The site targeted here, on a DUF7709 domain-containing protein, posed a problem of mixed chemistry. Its helices set glutamates near arginine and lysine, while its glycine-containing loops offered backbone but few side chains to hold. An antibody Fv had to accommodate both charges and still fit closely against those loops.

Target sequence: MESKISTQHNQQLAQINQKIIADGETLPSVMLKDGSSVQTGTVATMLHNINLYNAGQRGTVETELELAIPTLFKVGLFDLFVPDEWLSDGNSGRQFVGRKAKEFLANKVNK

Starting heavy and light chains: VH: QVQLVQSGAEVKKPGASVKVSCKASGYTFTSYALNWVRQAPGQGLEWIGVIVPKNGLTWLDQKFKDRVTITVDKSTSTAYMELSSLRSEDTAVYYCARLVGERSYFDYWGQGTLVTVSS VL: EIVLTQSPATLSLSPGERATLSCRASESLAGTDFSYLNWFQQKPGQPPKLLIHAASELASGVPSRFSGSGSGTDFTLTISSLEPEDFAVYFCQQGYKLPRTFGGGTKVEIK

Backbone model:
């Protein structure tokens, strides 16, 4: 079992992703062709949290960005934009995500 | 040689506005958030707000949200803070400070701009 | 907002003595990797000068007699042997959450 992508994990993301949608709305999880489930809205919430990070917000924002990493890999974000590309100067929130993505890969077998 | 050079001292009457400038040099202006902090005479430091120069987004302390506007001119690497409806308690030295985002600290400060509000 | 409480308000010491300054936060400043507590020195008529970031990391050019410790909510700045130029006001500052907040300061004055 991949402890990073679970029903509980998707429920945590659903709660976090509430910050980018109107009150009373919900974002569904969707099943991918490989049978796994991913929480929608996670890329948009990451972009919101990167802006907060760049302004100097930490703590919960860090936790929320880190929580998104497994789903961001699952949906192919880091296939399109490999983690090293996120480490450029001028965007500390992107750098944080890039570092956490690299840490995620290092905790798995070499790709 | 990072430098933040602020505009000169201002004397204002209550109800007026003041616009303080902060010109950055020696680094890539759009790579660091720029903060405004003030210090009333004999008092501690009070954060006013922050701007991210790359996209112009700002976050302001709630105390100031209706009276402060923070802007940048990327072509001159200059930040501005405008405080309106001045009161005597706004008398302070106003600083700009550069945020190092990774560790969330201010590494360089402007020299400060004294704003005096008196009848 | 996060309240930072510094003690003592004034510390009267002689050159060569050890100074110990305290900063307590109203909530944890711990991020995923370190605590977001900074220390500044301020002399009359000057802007603050960074001494310590991330609770314990010495800023560039700061003498090794300065050290920082603590995590979470309780933080300490230590000056191992006071030099004449160290008589100043010291502020802690949190980089954890917006709005940014500062401690009330500790004045280190010559006895």
């Amino acid at each position: 079992m991949e402890s990073k992508i679970s029903t509980q994990h998707n429920q945590q993301l659903a709660q976090i992703n509430q910050k980018i949608i109107a009150d009373g709305e919900t974002l569904p999880s969707v099943m991918l062709k490989d049978g796994s489930s991913v929480q929608t809205g996670t890329v948009a919430t990451m972009l919101h949290n990167i802006n907060l990070y760049n302004a100097g917000q930490r703590g919960t924002v860090e936790t929320e960005l880190e929580l998104a990493i497994p789903t961001l890999f699952k949906v192919g974000l880091f296939d399109l934009f490999v983690p090293d590309e996120w480490l450029s100067d001028g965007n500390s929130g992107r750098q944080f995500v890039g570092r956490k993505a690299k840490e995620f890969l290092a905790n798995k077998v070499n790709k | 040689q990072v430098q933040l050079v602020q505009s000169g001292a201002e004397v204002k009457k209550p109800g007026a506005s003041v616009k303080v400038s902060c010109k950055a040099s020696g680094y890539t202006f759009t790579s660091y958030a720029l903060n405004w902090v003030r210090q009333a005479p004999g008092q501690g430091l009070e954060w006013i707000g922050v701007i991210v120069p790359k996209n112009g987004l700002t976050w302001l302390d709630q105390k100031f949200k209706d009276r402060v506007t923070i802007t940048v001119d990327k072509s001159t690497s200059t930040a501005y803070m405008e405080l309106s409806s001045l009161r005597s308690e706004d008398t302070a030295v106003y600083y700009c400070a550069r945020l190092v985002g990774e560790r969330s600290y201010f590494d360089y400060w402007g020299q400060g701009t004294l704003v005096t509000v008196s009848s | 907002e996060i309240v930072l409480t510094q003690s003592p308000a004034t510390l009267s010491l002689s050159p060569g003595e050890r100074a110990t300054l305290s900063c307590r936060a109203s909530e944890s400043l711990a991020g995923t990797d370190f605590s977001y507590l900074n220390w500044f020195q301020q002399k009359p008529g000057q802007p603050p000068k960074l001494l310590i970031h991330a609770a314990s990391e010495l800023a560039s050019g700061v003498p090794s007699r300065f050290s920082g410790s603590g995590s979470g909510t309780d933080f300490t700045l230590t000056i191992s042997s006071l030099e004449p130029e160290d008589f100043a006001v010291y502020f802690c500052q949190q980089g954890y959450k917006l709005p940014r907040t500062f401690g009330g300061g500790t004045k280190v004055e010559i006895k």

All structures were modelled, and every effect on binding was a computational judgement of the predicted interface, not a measurement. Residues are numbered sequentially along each chain, not by an antibody numbering scheme. At each step a script altered the baseline, meaning the best design up to that point.

## Step 1: Heavy-chain 104 and light-chain 96

The first variant combined heavy-chain S104G + light-chain Y96P. Ser104, in CDR-H3, only grazed target Gly56 and Arg58. Tyr96, in CDR-L3, formed a backbone-to-backbone hydrogen bond with target Arg58 and rested against Gly59. What followed for predicted binding was severe impairment, and the baseline stayed.

The model could not place this variant reliably. Proline has no backbone amide hydrogen and restricts loop shape, so it may have disrupted the pairing with target Arg58. Glycine may also have loosened CDR-H3, and the two effects could not be separated.

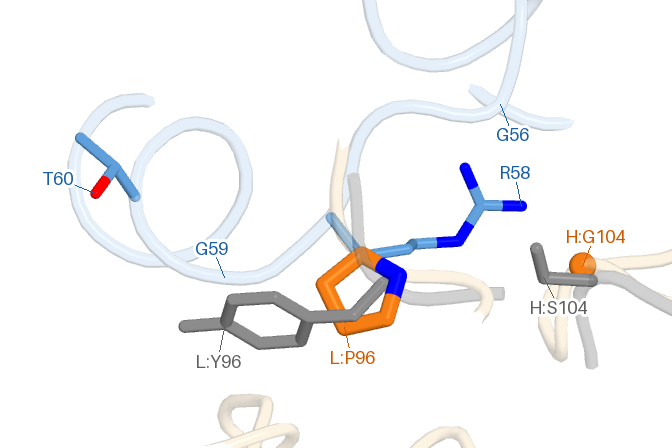
Light-chain Y96P and heavy-chain S104G near target Gly56, Arg58, Gly59 and Thr60, with old side chains in gray, new ones in orange and target residues in blue. Dashes in these pictures mark polar contacts in a single prediction; only those that persist from model to model count as bonds in the text.

## Step 2: Light-chain 32 and 36

Light-chain T32S + Y36S changed two CDR-L1 residues that lay against target Glu62. Tyr36 also hydrogen-bonded to that glutamate and touched target Arg58. Predicted affinity decreased relative to the baseline, and the pair was dropped.

Again no dependable binding arrangement emerged. Both substitutions kept a hydroxyl but removed bulk, and serine at position 36 was probably too short to reach where tyrosine had.

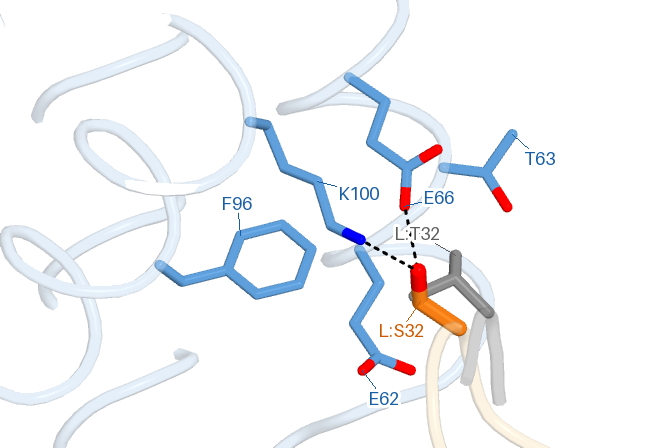
Light-chain T32S near target Glu62, Thr63, Glu66, Phe96 and Lys100.

## Step 3: Heavy-chain 99

Heavy-chain L99F replaced a CDR-H3 leucine that made only glancing contact with target Asn54, Ala55 and Gly56. The variant looked like a better binder in the prediction and became the baseline.

Phe99 settled against target Gly56. Glycine leaves its backbone exposed, and a flat aromatic ring can probably cover such a surface better than a branched leucine. Because this substitution came alone, the gain could be assigned to it.

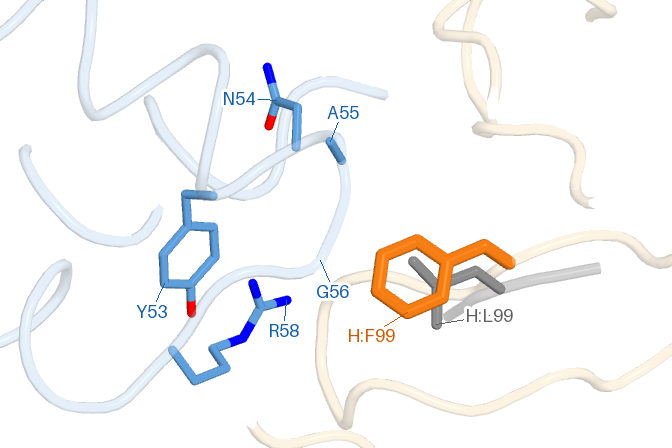
Heavy-chain L99F near target Tyr53, Asn54, Ala55, Gly56 and Arg58.

## Step 4: Heavy-chain 31

Heavy-chain S31Q lengthened a CDR-H1 residue that touched target Gly90. Predicted binding held about level, so serine stayed.

Gln31 met the same glycine and found no new partner. Its amide apparently added nothing useful at this loop.

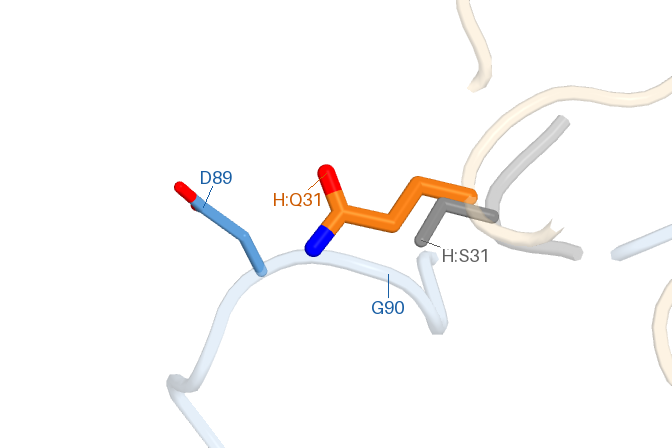
Heavy-chain S31Q near target Asp89 and Gly90.

## Step 5: Heavy-chain 33 and 104

The binder was altered by heavy-chain A33G + S104V. Ala33 had brushed target Asn54, and Ser104 had brushed Gly56 and Arg58. The modelled grip loosened, and neither substitution was kept.

Val104 pressed against target Arg58 and heavy-chain Phe99 gained contact with target Ala55. However, Gly33 had no consistent partner, and light-chain Leu98 lost its packing against target Gln57. The new contacts seemingly failed to repay the lost methyl group at 33, the branched side chain at 104, or both.

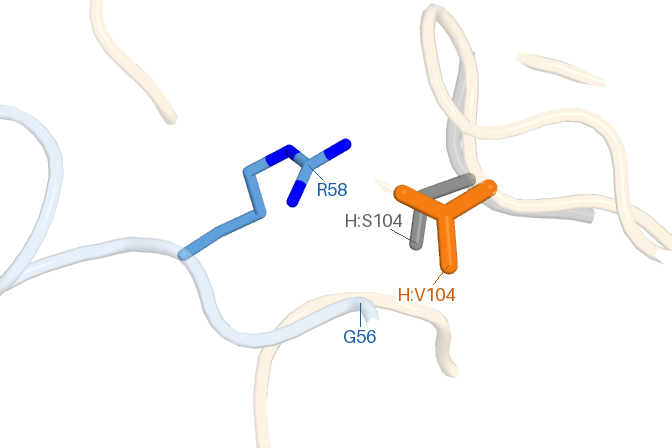
Heavy-chain S104V near target Gly56 and Arg58.

## Step 6: Heavy-chain 50 and light-chain 96

Heavy-chain V50I + light-chain Y96S changed a valine at the fringe of target Ala55 and the tyrosine that engaged target Arg58 and Gly59. The complex was predicted to be more loosely bound, leaving the baseline unchanged.

Ile50 made fuller contact with target Ala55. Ser96 preserved the backbone bond to target Arg58 but no longer covered Gly59. This suggested that the tyrosine ring mattered in addition to its backbone, although crowding by isoleucine could not be excluded.

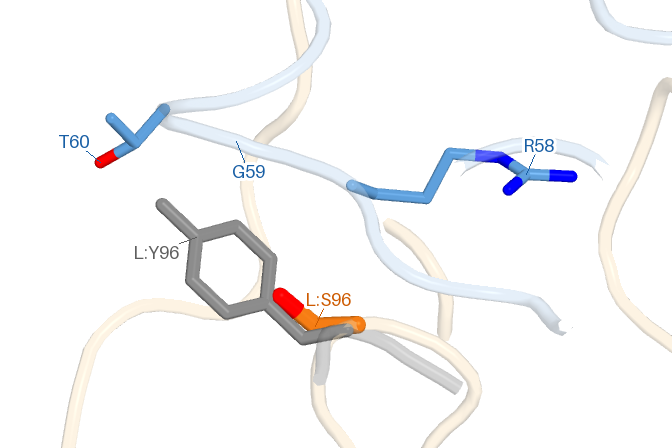
Light-chain Y96S near target Arg58, Gly59 and Thr60.

## Step 7: Light-chain 98 and 100

Light-chain L98I + R100Y altered CDR-L3. Leu98 lay against target Ala55 and Gln57, with a backbone hydrogen bond to the latter. Arg100 touched target Gly56 and hydrogen-bonded to its backbone. The computed consequence was impaired binding, and the variant was set aside.

Tyr100 reproduced the arginine's contacts, whereas Ile98 kept only the packing against target Gln57. Moving the side-chain branch closer to the backbone may have spoiled the fit, making position 98 the likelier, though unproven, cause.

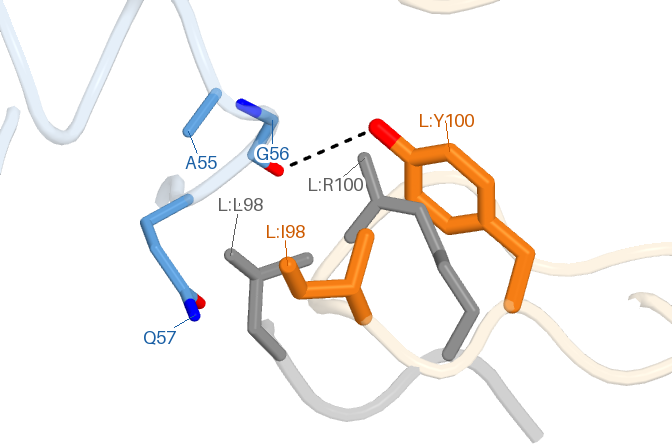
Light-chain L98I + R100Y near target Ala55, Gly56 and Gln57.

## Step 8: Light-chain 32 and 100

Light-chain T32I + R100H replaced the threonine resting on target Glu62 and the arginine bonded to the backbone of target Gly56. Predicted affinity increased, and both substitutions entered the baseline.

Ile32 spread across target Glu62, Thr63 and Glu66, plausibly using the nonpolar portions of those polar side chains. His100 retained the bond and packing at target Gly56, so that contact did not require arginine. Light-chain Leu98 also shifted its packing from target Gln57 to Gly56. Broader helix coverage may explain the gain, but neither substitution was tested alone.

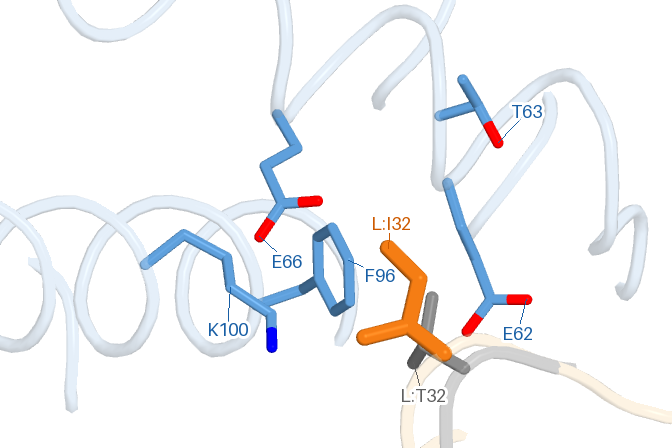
Light-chain T32I near target Glu62, Thr63, Glu66, Phe96 and Lys100.

## Step 9: Heavy-chain 52 and 59

Heavy-chain V52M + W59I reshaped CDR-H2, where Val52 touched target Asn54 and Trp59 covered Asn51, Leu52 and Ala55. In the model this looked like neither a better nor a worse binder, and it was not adopted.

Met52 reached both Asn54 and Ala55 on the target, while Ile59 only skimmed Leu52 and Ala55. Light-chain His100 lost its bond to target Gly56, and light-chain Asp33 came near the like-charged target Glu103. Methionine's added reach may have offset these drawbacks.

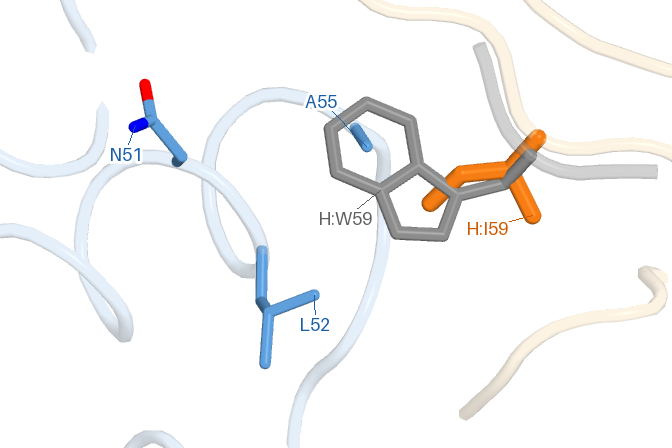
Heavy-chain W59I near target Asn51, Leu52 and Ala55.

## Step 10: Heavy-chain 31

Heavy-chain S31L put a hydrophobic residue in place of the serine, which by then only grazed target Gly90. Predicted binding held, and the baseline was retained.

Leu31 touched target Asp89 and Gly90, while light-chain Tyr96 and Leu98 gained packing against target Arg58 and Gln57, respectively. The contacts did not explain the lack of benefit. Together with the glutamine result, this suggested a tolerant position.

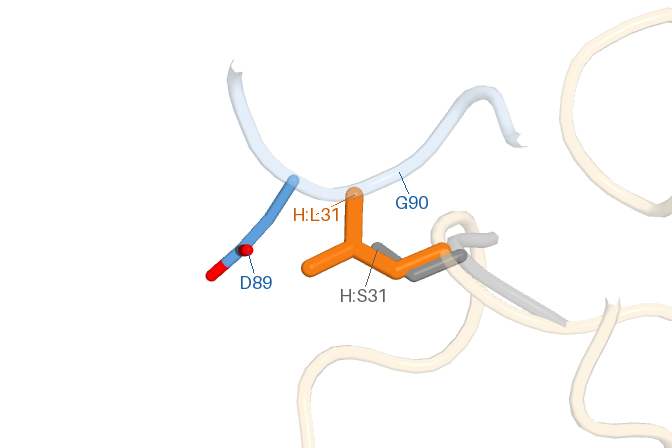
Heavy-chain S31L near target Asp89 and Gly90.

## Step 11: Heavy-chain 31 and light-chain 33

The binder was altered by heavy-chain S31N + light-chain D33E. Ser31 sat at the edge of target Gly90, and Asp33 formed a salt bridge with target Lys100. The predicted grip tightened, and the pair was carried forward.

Glu33 formed salt bridges with both Arg99 and Lys100 of the target and lay against Phe96 and Lys100, despite nearing the acidic Glu62 and Glu103. Asn31 rested on target Gly90. Hydrogen bonds also appeared from heavy-chain Lys54 to the target Gly90 backbone, and from the light-chain Ile32 backbone to target Glu62. Glutamate's extra methylene probably gave better access to the basic patch, though asparagine may have contributed.

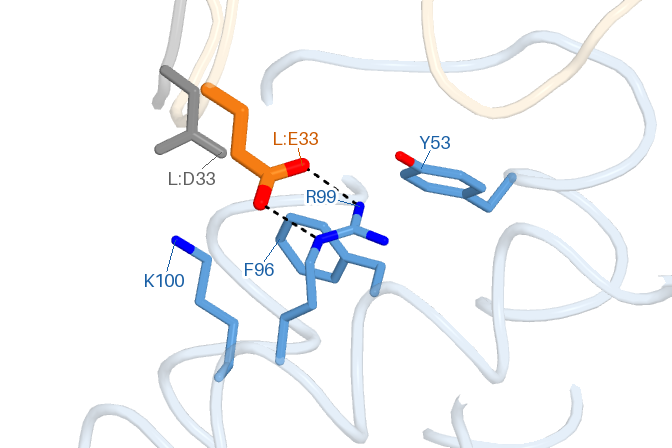
Light-chain D33E near target Tyr53, Phe96, Arg99 and Lys100.

## Step 12: Heavy-chain 104

Heavy-chain S104N enlarged the serine lying just within reach of target Gly56 and Arg58. The modelled complex seemed more loosely bound, so serine stayed.

Asn104 made the same faint contacts, and the changes appeared elsewhere. Light-chain His100 lost its bond to target Gly56, and light-chain Glu33 lost its packing on target Lys100 while moving away from Glu103. Since variants with glycine and valine had also fared worse, serine may have supported the loop arrangement, although only asparagine was tested alone.

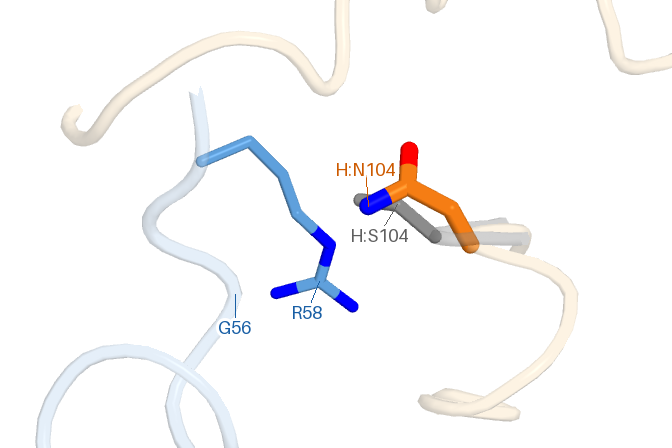
Heavy-chain S104N near target Gly56 and Arg58.

## Step 13: Heavy-chain 101 and light-chain 33

Heavy-chain G101R + light-chain E33V replaced the CDR-H3 glycine whose backbone bonded to target Arg58 and the glutamate that bridged target Arg99 and Lys100. Predicted binding was greatly impaired, and the variant was discarded.

Arg101 touched target Ser92 but lost the Arg58 bond, and Val33 made no lasting contact. The hydrogen bonds from heavy-chain Lys54 and light-chain Ile32 also disappeared. Removing the salt bridges and introducing a bulky cation near a target arginine could each have been costly.

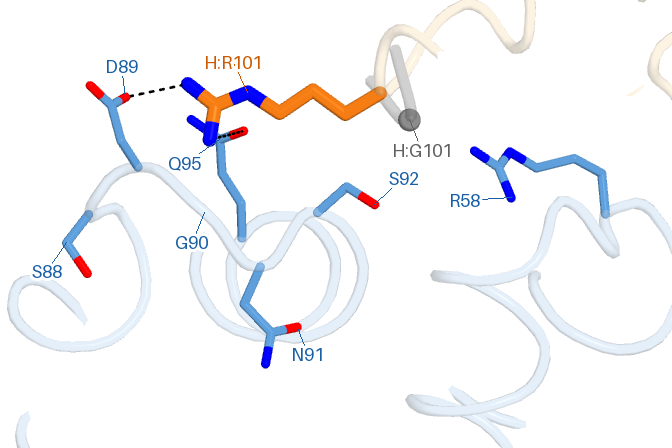
Heavy-chain G101R near target Arg58, Ser88, Asp89, Gly90, Asn91, Ser92 and Gln95.

## Step 14: Light-chain 36 and 95

Light-chain Y36D + G95W changed the tyrosine spanning target Arg58 and Glu62, and a glycine that lightly touched target Gly56 and Arg58. Computed affinity fell far below the baseline, which stood.

The model found no convincing placement. Aspartate would have put a negative charge where tyrosine had hydrogen-bonded to a glutamate, and tryptophan may have been too large for the space at 95. Either could have accounted for the loss.

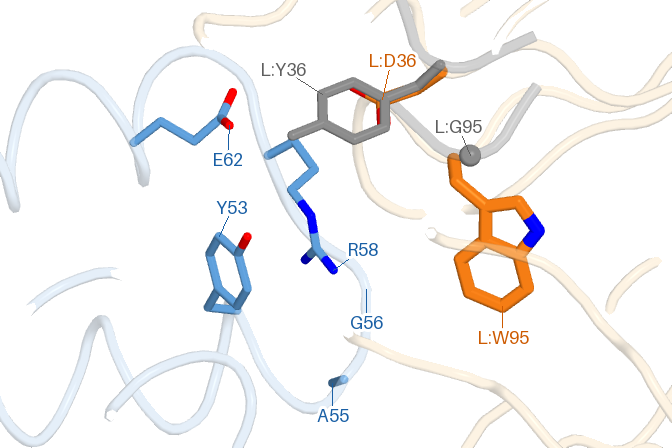
Light-chain Y36D + G95W near target Tyr53, Ala55, Gly56, Arg58 and Glu62.

## Step 15: Heavy-chain 101 and light-chain 98

Heavy-chain G101R + light-chain L98N replaced the glycine bonded to target Arg58 and the leucine that covered target Ala55 and Gly56 and bonded through its backbone to Gln57. The variant looked like a much worse binder in the prediction and was not kept.

Arg101 preserved the Arg58 bond, touched target Asn54 and bonded to the Gly90 backbone. Asn98 kept the Gln57 bond, lay against that residue and bonded to the target Ala55 backbone. However, leucine's packing was gone, heavy-chain Trp59 left target Asn51, and heavy-chain Lys54 and light-chain Ile32 again lost their bonds. That repeated loss hinted that Arg101 displaced its surroundings, though it was never tested alone.

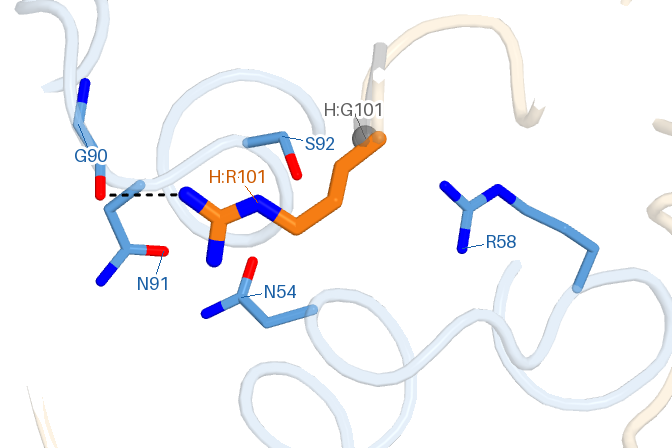
Heavy-chain G101R near target Asn54, Arg58, Gly90, Asn91 and Ser92.

## What the predictions favored

The best design came from step 11 and carried heavy-chain S31N + L99F and light-chain T32I + D33E + R100H. It was predicted to bind far better than the starting design, with moderate confidence in the modelled interface.

Final heavy and light chains: VH: QVQLVQSGAEVKKPGASVKVSCKASGYTFTNYALNWVRQAPGQGLEWIGVIVPKNGLTWLDQKFKDRVTITVDKSTSTAYMELSSLRSEDTAVYYCARFVGERSYFDYWGQGTLVTVSS VL: EIVLTQSPATLSLSPGERATLSCRASESLAGIEFSYLNWFQQKPGQPPKLLIHAASELASGVPSRFSGSGSGTDFTLTISSLEPEDFAVYFCQQGYKLPHTFGGGTKVEIK

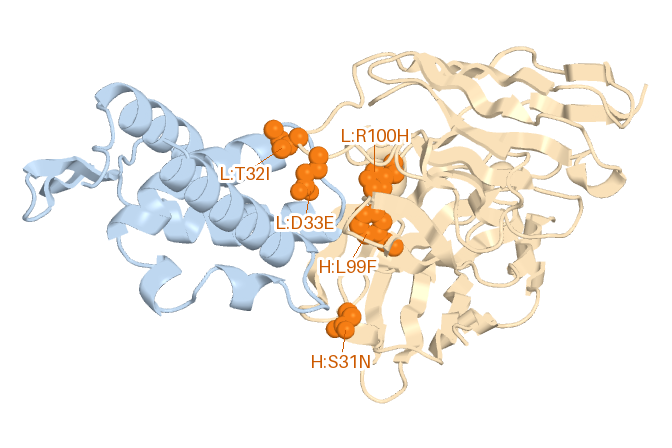
The whole final complex, with the target in pale blue, the binder in pale orange and side chains that differ from the start as orange spheres.

The predictions favored a close fit around the target loop from Gly56 to Gly59. On the heavy chain, this meant aromatic Phe99 over target Gly56, Gly101 bonding through its backbone to target Arg58, and serine at 104. On the light chain, it meant the ring and backbone of Tyr96, nonpolar Leu98, and a hydrogen-bonding side chain such as histidine at 100.

Along the target helices, the favored light chain offered hydrophobic Ile32 and hydrogen-bonding Tyr36 to Glu62, and a long acidic side chain at 33 to Arg99 and Lys100. Heavy-chain CDR-H2 covered target Asn51, Leu52 and Ala55, tolerating a paired change at 52 and 59, while heavy-chain 31 accepted both polar and nonpolar residues.

The variants to avoid, mostly judged in pairs, shortened the light-chain tyrosines, replaced light-chain Leu98 or heavy-chain Ser104, removed the charge at light-chain 33, or put bulky residues at heavy-chain Gly101 or light-chain Gly95. New contacts often brought no predicted gain when existing ones were lost in exchange.